# Binder replacements against a cupin-domain target, trial by trial

The target is the (S)-ureidoglycine aminohydrolase cupin domain-containing protein from Roseobacteraceae, and the binder is a nanobody.

Target sequence: MSFIKFVDQNPEAVEKDLHDDILEGNPKQFSWMMYDGHQQAIRSGVWDSTAGKFTAVMDGIVEFCHILKGSATIKTGDGKSYDVAAGDAFVMSAGLETEWTVDNYIKKHFVIVAVDNLPPQDAD

Starting nanobody sequence: EVQLVESGGGLVQAGGSLRLSCVASGILLEGKIMAWYRQPPGNERDWVATILADSTHYADSVKGRFTVSRDNAKNTLYLQMNSLEPEDTATYYCWDNRRKIWGQGTLVTVSS

In silico complex, binder last:
Amino acid sequence: MSFIKFVDQNPEAVEKDLHDDILEGNPKQFSWMMYDGHQQAIRSGVWDSTAGKFTAVMDGIVEFCHILKGSATIKTGDGKSYDVAAGDAFVMSAGLETEWTVDNYIKKHFVIVAVDNLPPQDAD
Amino acid sequence: EVQLVESGGGLVQAGGSLRLSCVASGILLEGKIMAWYRQPPGNERDWVATILADSTHYADSVKGRFTVSRDNAKNTLYLQMNSLEPEDTATYYCWDNRRKIWGQGTLVTVSS
Repeated sequence: MSFIKFVDQNPEAVEKDLHDDILEGNPKQFSWMMYDGHQQAIRSGVWDSTAGKFTAVMDGIVEFCHILKGSATIKTGDGKSYDVAAGDAFVMSAGLETEWTVDNYIKKHFVIVAVDNLPPQDAD
Repeated sequence: EVQLVESGGGLVQAGGSLRLSCVASGILLEGKIMAWYRQPPGNERDWVATILADSTHYADSVKGRFTVSRDNAKNTLYLQMNSLEPEDTATYYCWDNRRKIWGQGTLVTVSS
């Protein structure tokens, strides 16, 4: 059992390897993992990105985001666009496929929950 | 099972046009990140184009000449290739980004 205050943590930053996810520019992205529990089924921390366009897919996960600094435009597979900026919070549900545009910089808190092996809600 | 089947390749003279198709089964393409890649003879696969909804992105080498699109009713991804050059000669592959699945490829040969 733990109580984890992010400001009290000093994890090593991990640079994200974007592979085929870059659409435009050369965004550099880092994560600081503050919590990693339930065999990585629940993860939480800080992430940032420099300018660029890139894809993000909620493959078997749900992600909560709270924007700390900067902004982005997020397009979803239904053709809608969402502007997010410091102070905004949102959830990306499992299966969502998105495109992000970051003009300058963005930083967020995140919580990721793996949902592929959750029991059905009505199962007993 | 998800399957992607490319077609429409062939021999075309430089300056010509060709339209490639990728028919999907086992998955609906609507709302998905789909891409085209190509593998020139003796080389690695190169990214060509990506589409999500009505948003499209292209490699610099094909911008202005190639157009990616989809027809959700036919569950089909297209690549319209105009002003073809010999350097466009390659096997073209449809790609499902989430599932990391390729089709079998379709060969395009551009002659002088």

Every structure and every binding outcome below is a computer prediction; none of it has been measured in a laboratory. Numbering runs sequentially along each chain shown, not by an antibody scheme.

## Trial 1: Gly31→Leu, Lys32→Gly, Ser55→Asp, Asn97→Tyr

The parent sequence here is the starting design, and only a set of replacements that ranks higher is carried forward. Two of these positions are in CDR1, the first binding loop. Gly31 lightly touches the target's Gly77 and Glu97, while Lys32 packs against Glu97. In CDR2, Ser55 packs on the target's Lys75 and hydrogen-bonds to its Glu99. In CDR3, the binder's Asn97 makes only slight contact with the target's Asp20, Asp21, Thr55 and Val57.

The predicted effect is strongly negative, and the parent sequence stays as it is. The model no longer settles on a reliable placement for the nanobody, so the new side chains have no contacts worth reading. One likely contributor is Asp55, which puts a negative charge where serine had been bonded to the negatively charged Glu99. With four replacements made together, the blame cannot be divided.

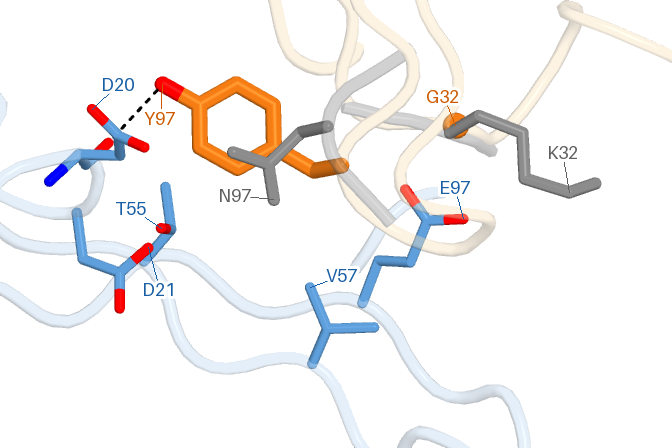
Asn97→Tyr and Lys32→Gly near the target's Asp20, Asp21, Thr55, Val57 and Glu97, with old side chains in gray, new ones in orange and target residues in blue. Throughout, dashed lines are the polar contacts of just the one model drawn; the discussion ignores those that don't recur across predictions.

## Trial 2: Leu52→Phe, Trp95→Met, Asn97→Val, Arg98→Ile

Leu52, in CDR2, covers a broad patch of the target: Thr76, Gly77, Glu97, Thr98 and Glu99. The other three positions are in CDR3. Trp95 brushes the target's Asp20, and the binder's Asn97 has the same slight contacts as before. Arg98 packs on the target's Val57 and Asp59 and forms a salt bridge, an attraction between opposite charges, with Asp59.

This set ranks much lower than the parent sequence, which is kept. Again there is no dependable predicted placement, so the fate of each contact is unknown. Part of the problem may be Val97, whose nonpolar side chain offers nothing to the nearby acids Asp20 and Asp21, but the trial does not isolate it.

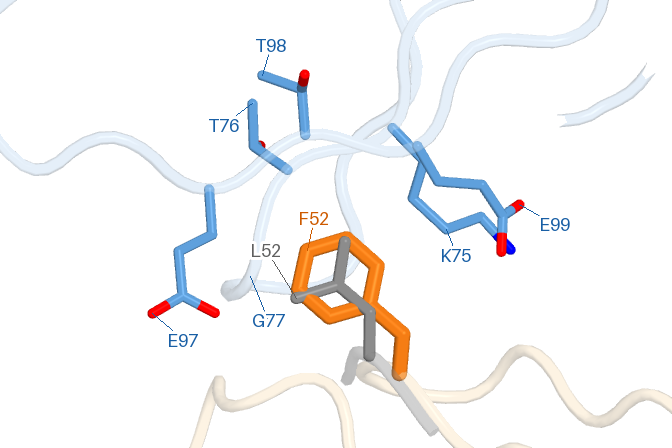
Leu52→Phe beside the target's Lys75, Thr76, Gly77, Glu97, Thr98 and Glu99.

## Trial 3: Thr50→Ala, Leu52→Tyr, Ala53→Pro, Trp95→Phe

Three of these replacements are in CDR2. Thr50 packs on the target's Leu23, and Leu52 covers the five-residue patch described above. Ala53 sits lightly against the target's Thr76, Gly77 and Gly79. The fourth replacement is at Trp95 in CDR3, which still only brushes Asp20.

The predicted effect is negative by a wide margin, and the parent sequence does not change. The prediction gives no trustworthy interface for the variant. Proline restricts the backbone more than alanine does, so Pro53 may disturb the shape of CDR2. That remains a guess while three other residues change with it.

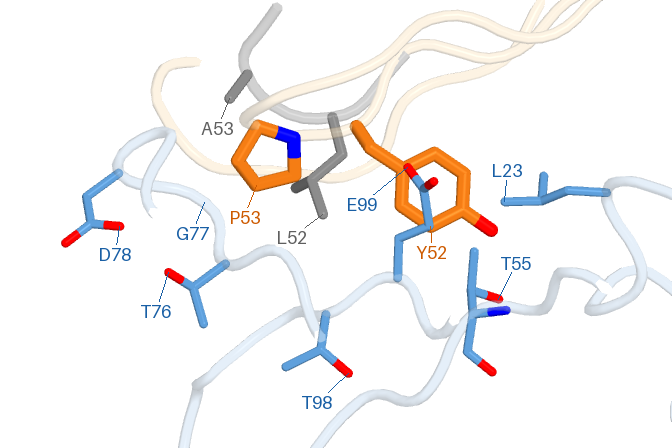
Leu52→Tyr and Ala53→Pro laid onto the earlier design's pose, near the target's Leu23, Thr55, Thr76, Gly77, Asp78, Thr98 and Glu99.

## Trial 4: Arg98→Tyr

This is a single replacement, so its outcome belongs to one position. Arg98, in CDR3, packs on the target's Val57 and Asp59 and holds the salt bridge with Asp59.

Tyr98 ranks lower than the parent sequence, by a clear but not extreme margin, and Arg98 is kept. The placement remains readable this time. Tyrosine packs on Val57 and Asp59 and also reaches the target's Glu97, while the binder's Asp54 gains a salt bridge with the target's Lys75. The contact list therefore looks rather full for a design that ranks lower. The likeliest cost is the lost charge pairing with Asp59, which neutral tyrosine cannot replace.

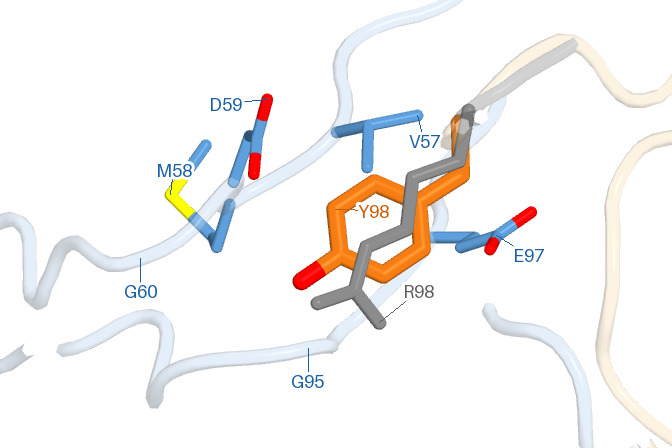
Arg98→Tyr beside the target's Val57, Met58, Asp59, Gly60, Gly95 and Glu97.

## Trial 5: His57→Asn, Arg99→Asn

His57, in CDR2, packs on the target's Leu23 and Glu99 and hydrogen-bonds to Glu99. Arg99, in CDR3, has no steady contact with the target.

The predicted effect is positive, and both replacements join the parent sequence. Asn57 still packs on Leu23 and now hydrogen-bonds to both Lys53 and Glu99 of the target. Asn99, like the arginine before it, makes no steady contact. The visible change is therefore at position 57, where a small, polar amide seems to suit a place between a positive and a negative residue. A contribution from position 99 cannot be excluded.

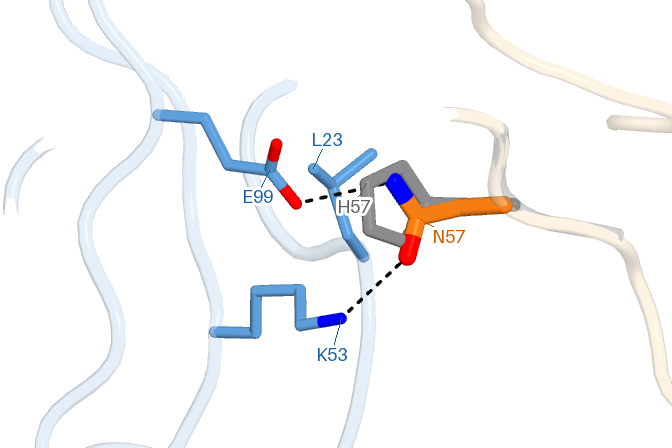
His57→Asn beside the target's Leu23, Lys53 and Glu99.

## Trial 6: Gly31→Thr, Ile33→Tyr

Both positions are in CDR1. Gly31 lightly touches the target's Gly77 and Glu97. Ile33 packs on the target's Thr55 and Glu97, and its backbone also hydrogen-bonds to Glu97.

This pair ranks far lower, so Gly31 and Ile33 remain. The model cannot place the variant with any confidence, which leaves the new contacts unknown. Tyrosine is considerably larger than isoleucine and may not fit the space next to Thr55 and Glu97, although the threonine at position 31 could also play a part.

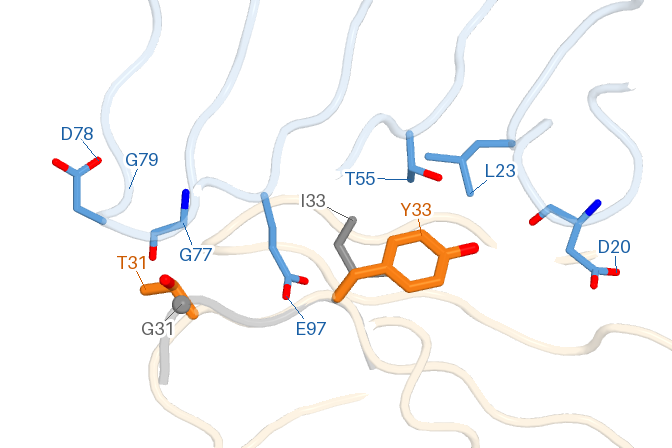
Ile33→Tyr and Gly31→Thr laid onto the earlier design's pose, near the target's Asp20, Leu23, Thr55, Gly77, Asp78, Gly79 and Glu97.

## Trial 7: Gly31→Asn, Ile33→Arg, Ser55→Ala, Asn57→Met

The CDR1 positions keep the contacts just described. In CDR2, Ser55 now hydrogen-bonds to the target's Glu99 without packing on Lys75. Asn57 packs on the target's Leu23 and hydrogen-bonds to Lys53 and Glu99.

The predicted effect is heavily negative, and none of the four is carried forward. No firm interface emerges from the prediction. Alanine and methionine cannot make the side-chain hydrogen bonds that serine and asparagine can, so lost polar links to Glu99 and Lys53 are a reasonable suspicion. The CDR1 replacements may matter just as much.

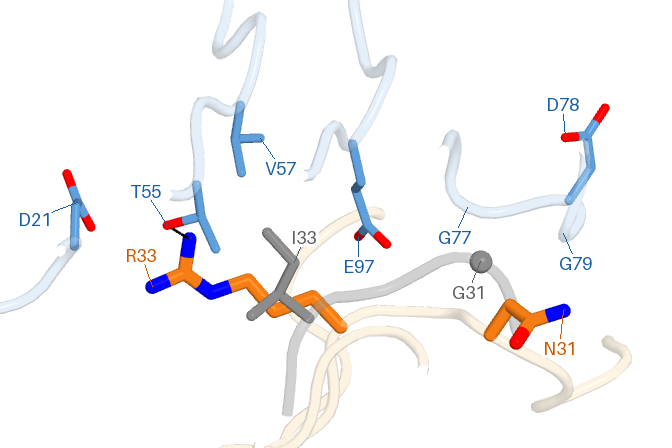
Ile33→Arg and Gly31→Asn near the target's Asp21, Thr55, Val57, Gly77, Asp78, Gly79 and Glu97.

## Trial 8: Leu52→Asn, Ser55→Pro

Both replacements are in CDR2. Leu52 packs across the target's Thr76, Gly77, Glu97, Thr98 and Glu99, and Ser55 supplies a hydrogen bond to Glu99.

Compared with the parent sequence, the double replacement ranks much lower and is dropped. Its predicted placement is too uncertain to interpret. Asparagine is more polar than leucine and probably packs less well over such a broad patch, but the proline at position 55 could be equally responsible.

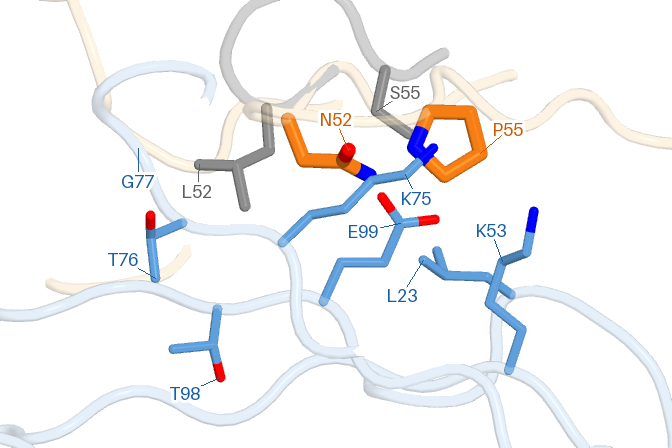
Leu52→Asn and Ser55→Pro laid onto the earlier design's pose, near the target's Leu23, Lys53, Lys75, Thr76, Gly77, Thr98 and Glu99.

## Trial 9: Thr50→Glu

Thr50 is a CDR2 residue that packs on the target's Leu23. It is the only residue replaced here.

The predicted effect is strongly negative, and threonine stays. Unlike many low-ranking variants, this one has a readable interface. Glu50 still packs on Leu23, but its negative charge lies close to that of the target's Glu99. Repulsion between the two like charges is the probable reason, since the original packing contact survives.

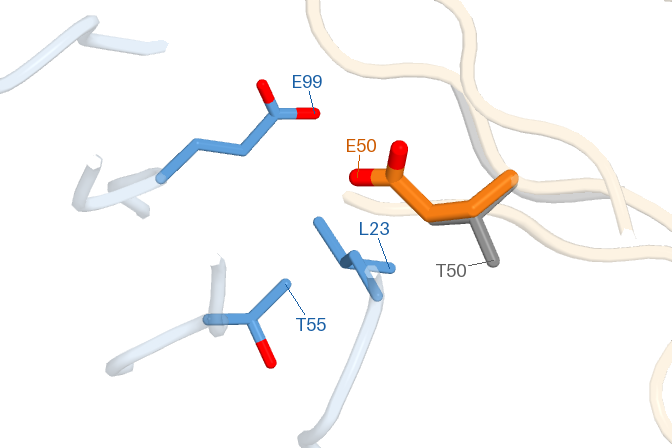
Thr50→Glu beside the target's Leu23, Thr55 and Glu99.

## Trial 10: Ile33→Gln, Ser55→Leu, Asn57→Thr, Asn97→Val

This set spans all three CDRs. Ile33 packs on the target's Thr55 and Glu97 and forms its backbone hydrogen bond to Glu97. Ser55 hydrogen-bonds to Glu99, while Asn57 packs on Leu23 and bonds to Lys53 and Glu99. The binder's Asn97 has slight contact with the target's Asp21, Thr55 and Val57.

The set ranks far below the parent sequence, which is retained. There is no reliable new interface to compare with the old one. Leucine at position 55 cannot hydrogen-bond through its side chain to Glu99, which may account for some of the loss; the trial cannot say how much.

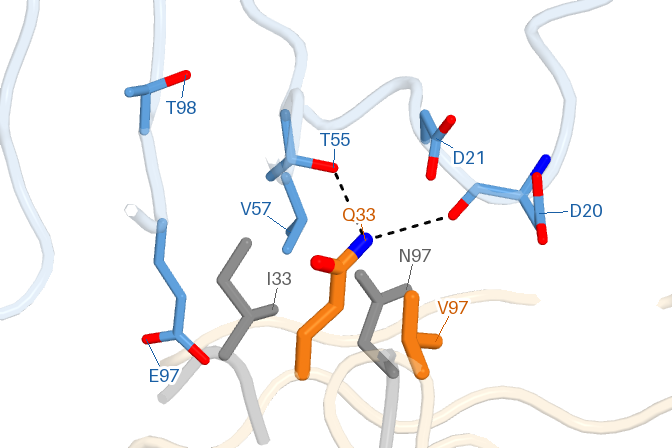
Ile33→Gln and Asn97→Val near the target's Asp20, Asp21, Thr55, Val57, Glu97 and Thr98.

## Trial 11: Leu52→Phe, Asn57→Phe

Two CDR2 residues become phenylalanine. Leu52 covers its usual patch from Thr76 to Glu99, and Asn57 packs on the target's Leu23 while hydrogen-bonding to Lys53 and Glu99.

The pair ranks lower, though not drastically so, and the parent sequence is unchanged. Phe52 packs on the same five target residues as leucine did. Phe57 packs on Leu23, Glu24 and Glu99. Elsewhere, the binder's Asp54 gains a salt bridge with the target's Lys75 and Ser55 a hydrogen bond to it, while the framework residue Trp47 no longer packs on Leu23. A plausible cost is that phenylalanine cannot replace the side-chain hydrogen bonds of Asn57, but the two replacements are not separated.

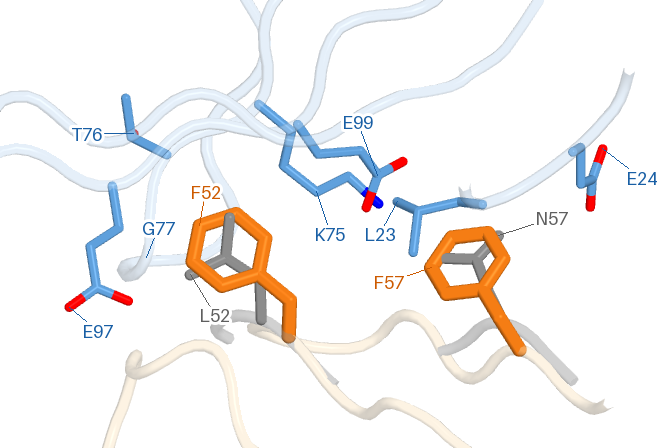
Leu52→Phe and Asn57→Phe near the target's Leu23, Glu24, Lys75, Thr76, Gly77, Glu97 and Glu99.

## Trial 12: Ala53→Val

Ala53, in CDR2, packs on the target's Gly77. This lone replacement adds a little bulk to the side chain.

The predicted effect is negative, and large for such a modest change, so alanine stays. The model loses its confident placement, and the new contacts cannot be described. Because valine is bulkier and branched, the likely explanation is that there is little spare room against Gly77.

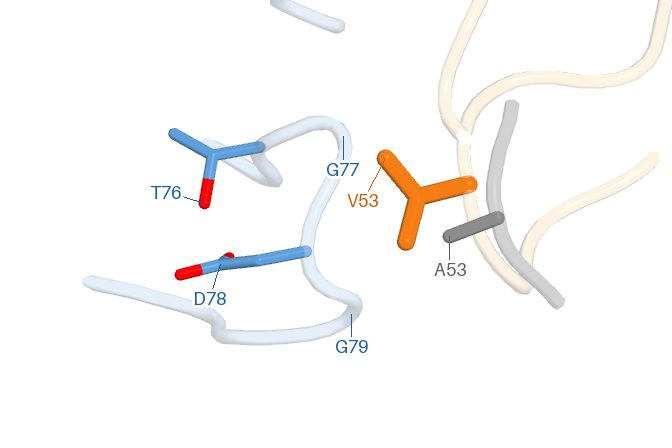
Ala53→Val laid onto the earlier design's pose, near the target's Thr76, Gly77, Asp78 and Gly79.

## Trial 13: Gly31→Thr, Lys32→Tyr, Thr50→Val, Asn57→Met

In CDR1, Gly31 lightly touches the target's Gly77 and Glu97, and Lys32 packs on Glu97. In CDR2, Thr50 packs on Leu23, and Asn57 combines packing on Leu23 with hydrogen bonds to Lys53 and Glu99.

These four together rank much lower, and the parent sequence carries on without them. The predicted complex is too uncertain for its contacts to be trusted. Replacing Lys32 with tyrosine removes a positive charge beside the negative Glu97, which may hurt, but no single replacement can be held responsible.

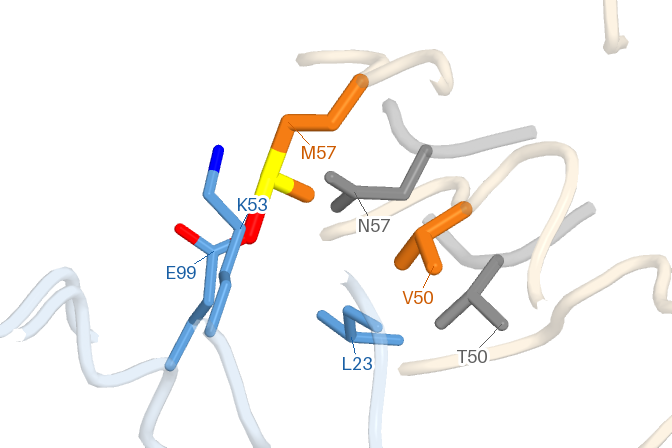
Asn57→Met and Thr50→Val near the target's Leu23, Lys53 and Glu99.

## Trial 14: Asn57→His

This single replacement restores the starting design's histidine at position 57 while leaving Asn99 in place. Asn57 packs on the target's Leu23 and hydrogen-bonds to Lys53 and Glu99.

His57 ranks lower by a clear margin, so asparagine remains. Histidine packs on Leu23 and Glu99 and hydrogen-bonds to Glu99, but the bond to Lys53 is gone, and the binder's Trp47 no longer packs on Leu23. Losing the polar link to Lys53 is the likely reason. The trial also supports a real predicted benefit from asparagine at position 57, which trial 5 could not isolate.

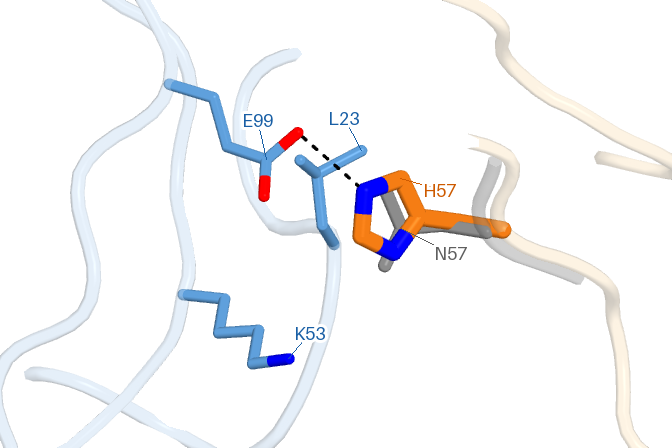
Asn57→His beside the target's Leu23, Lys53 and Glu99.

## Trial 15: Leu52→Ile, Ala53→Phe

These neighbors are both in CDR2. Leu52 packs over the target's Thr76, Gly77, Glu97, Thr98 and Glu99, and Ala53 packs on Gly77.

The predicted effect is strongly negative, and both original residues are kept. The nanobody's position on the target becomes unclear. Isoleucine is close to leucine in size and character, whereas phenylalanine is far larger than alanine, so crowding at position 53 is the more natural suspicion. The trial does not prove it.

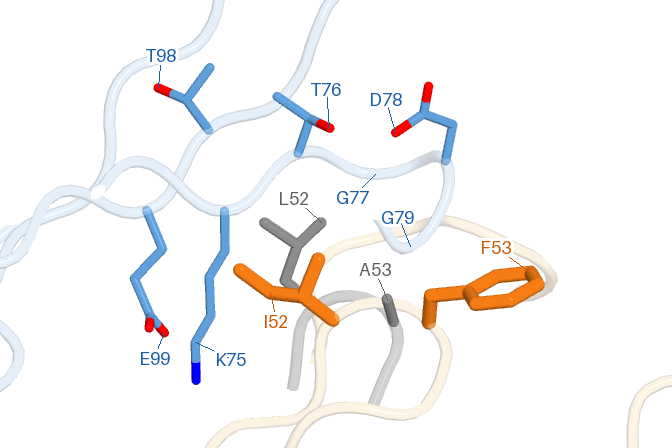
Leu52→Ile and Ala53→Phe near the target's Lys75, Thr76, Gly77, Asp78, Gly79, Thr98 and Glu99.

## Trial 16: Lys32→Asn, Ile33→Phe, Asn57→Trp, Trp95→Tyr

Lys32 and Ile33 both pack on the target's Glu97, with Ile33 also packing on Thr55 and adding its backbone hydrogen bond to Glu97. Asn57 serves Leu23, Lys53 and Glu99. Trp95, in CDR3, has only marginal contact with Asp20.

The set ranks far lower than the parent sequence and is not adopted. Its predicted arrangement is not dependable enough to yield new contacts. Tryptophan is a large aromatic in place of the small, polar Asn57, and that mismatch may contribute alongside the other three replacements.

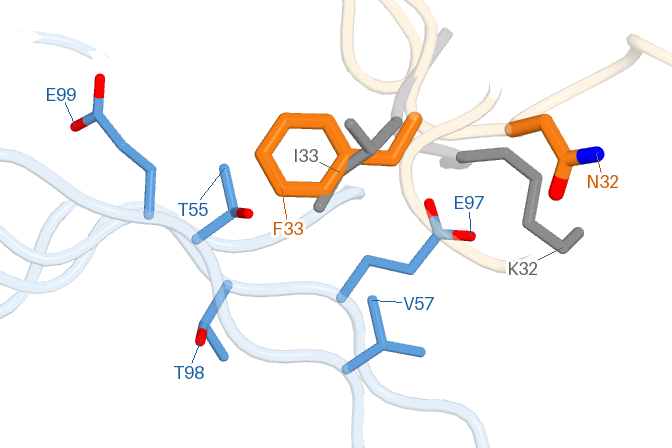
Ile33→Phe and Lys32→Asn near the target's Thr55, Val57, Glu97, Thr98 and Glu99.

## Trial 17: Asn97→Lys

The binder's Asn97, in CDR3, has only light contact with the target's Asp21, Thr55 and Val57. It is replaced alone.

The predicted effect is positive, and Lys97 enters the parent sequence. The lysine forms salt bridges with the target's Asp20 and Asp21, and hydrogen bonds to Thr55 and to the backbone of Asp20. It also packs on Thr55 and Val57, while the binder's Trp95 now packs on Asp20. A positive side chain beside two acids is a natural match, and the likely source of the gain.

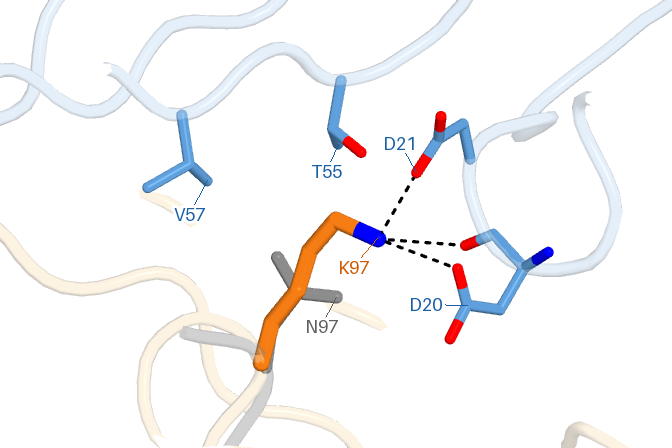
Asn97→Lys beside the target's Asp20, Asp21, Thr55 and Val57.

## Trial 18: Leu28→Thr, Leu29→Ile, Gly31→Arg, Arg98→Leu

Three replacements are in CDR1. Leu28 and Leu29 have no steady contact with the target, and Gly31 only skims Gly77 and Glu97. The fourth is in CDR3, where Arg98 packs on the target's Val57 and Asp59 and forms a salt bridge with Asp59.

The set ranks higher than the parent sequence, and all four are carried forward. Thr28 and Ile29 still make no steady contact. Arg31 packs on Gly77, and Leu98 packs on Val57, Asp59 and Glu97, giving up the salt bridge. Elsewhere in the binder, Lys32 gains a salt bridge with Glu97, Tyr37 a hydrogen bond to Asp20, and Asp54 a salt bridge with Lys75, while Leu52 stops packing on Glu97. The added charge pairs may outweigh the one that is lost. Tyr98 in trial 4 touched the same three target residues yet ranked lower, so contacts at position 98 alone do not explain the result.

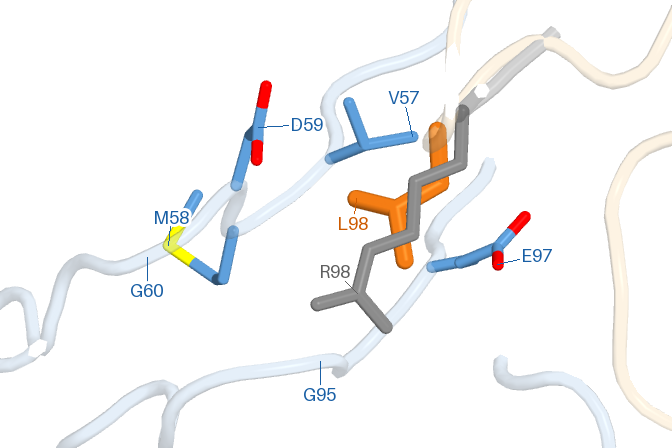
Arg98→Leu beside the target's Val57, Met58, Asp59, Gly60, Gly95 and Glu97.

## The final sequence

The overall best design is the product of trial 18. It carries Leu28→Thr, Leu29→Ile, Gly31→Arg, His57→Asn, Asn97→Lys, Arg98→Leu and Arg99→Asn, and it is predicted to rank far higher than the starting design.

Final nanobody sequence: EVQLVESGGGLVQAGGSLRLSCVASGITIERKIMAWYRQPPGNERDWVATILADSTNYADSVKGRFTVSRDNAKNTLYLQMNSLEPEDTATYYCWDKLNKIWGQGTLVTVSS

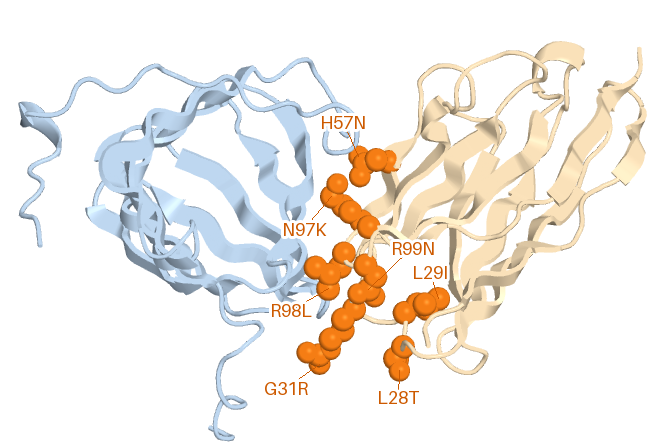
The whole final complex, with the target in pale blue, the binder in pale orange, and the side chains that differ from the start shown as orange spheres.

## What this target wants from a binder

The predictions favor charge matching first. The clearest case is position 97 of the binder, where lysine meets the target's Asp20 and Asp21; valine and tyrosine there appear only in sets that rank much lower. Lys32 faces the target's Glu97 and is best kept positive, although its replacements were never tested alone.

In CDR2, position 57 favors asparagine, which bonds to both Lys53 and Glu99. Histidine ranks lower in a direct comparison, and the larger or less polar choices appear only in lower-ranking sets. Ser55 supplies another hydrogen bond to Glu99, and every set that replaces it ranks much lower.

Position 53 favors a small residue: valine alone is costly, and proline and phenylalanine fare badly in company. Leu52 and Ile33 supply nonpolar packing, and no set that changes either one ranks higher. Phe52 does keep leucine's contacts, so the case against it is weaker.

Position 98 is less settled. Tyrosine alone ranks lower than arginine, while leucine belongs to a set that ranks higher, so its value may depend on its neighbors. Arg31 comes from that same set, and its own share is unknown.

What to avoid most clearly is a negative charge near the target's Glu99, as Glu50 shows. Added bulk against Gly77 and the loss of polar partners for Lys53 and Glu99 are the next risks the predictions point to.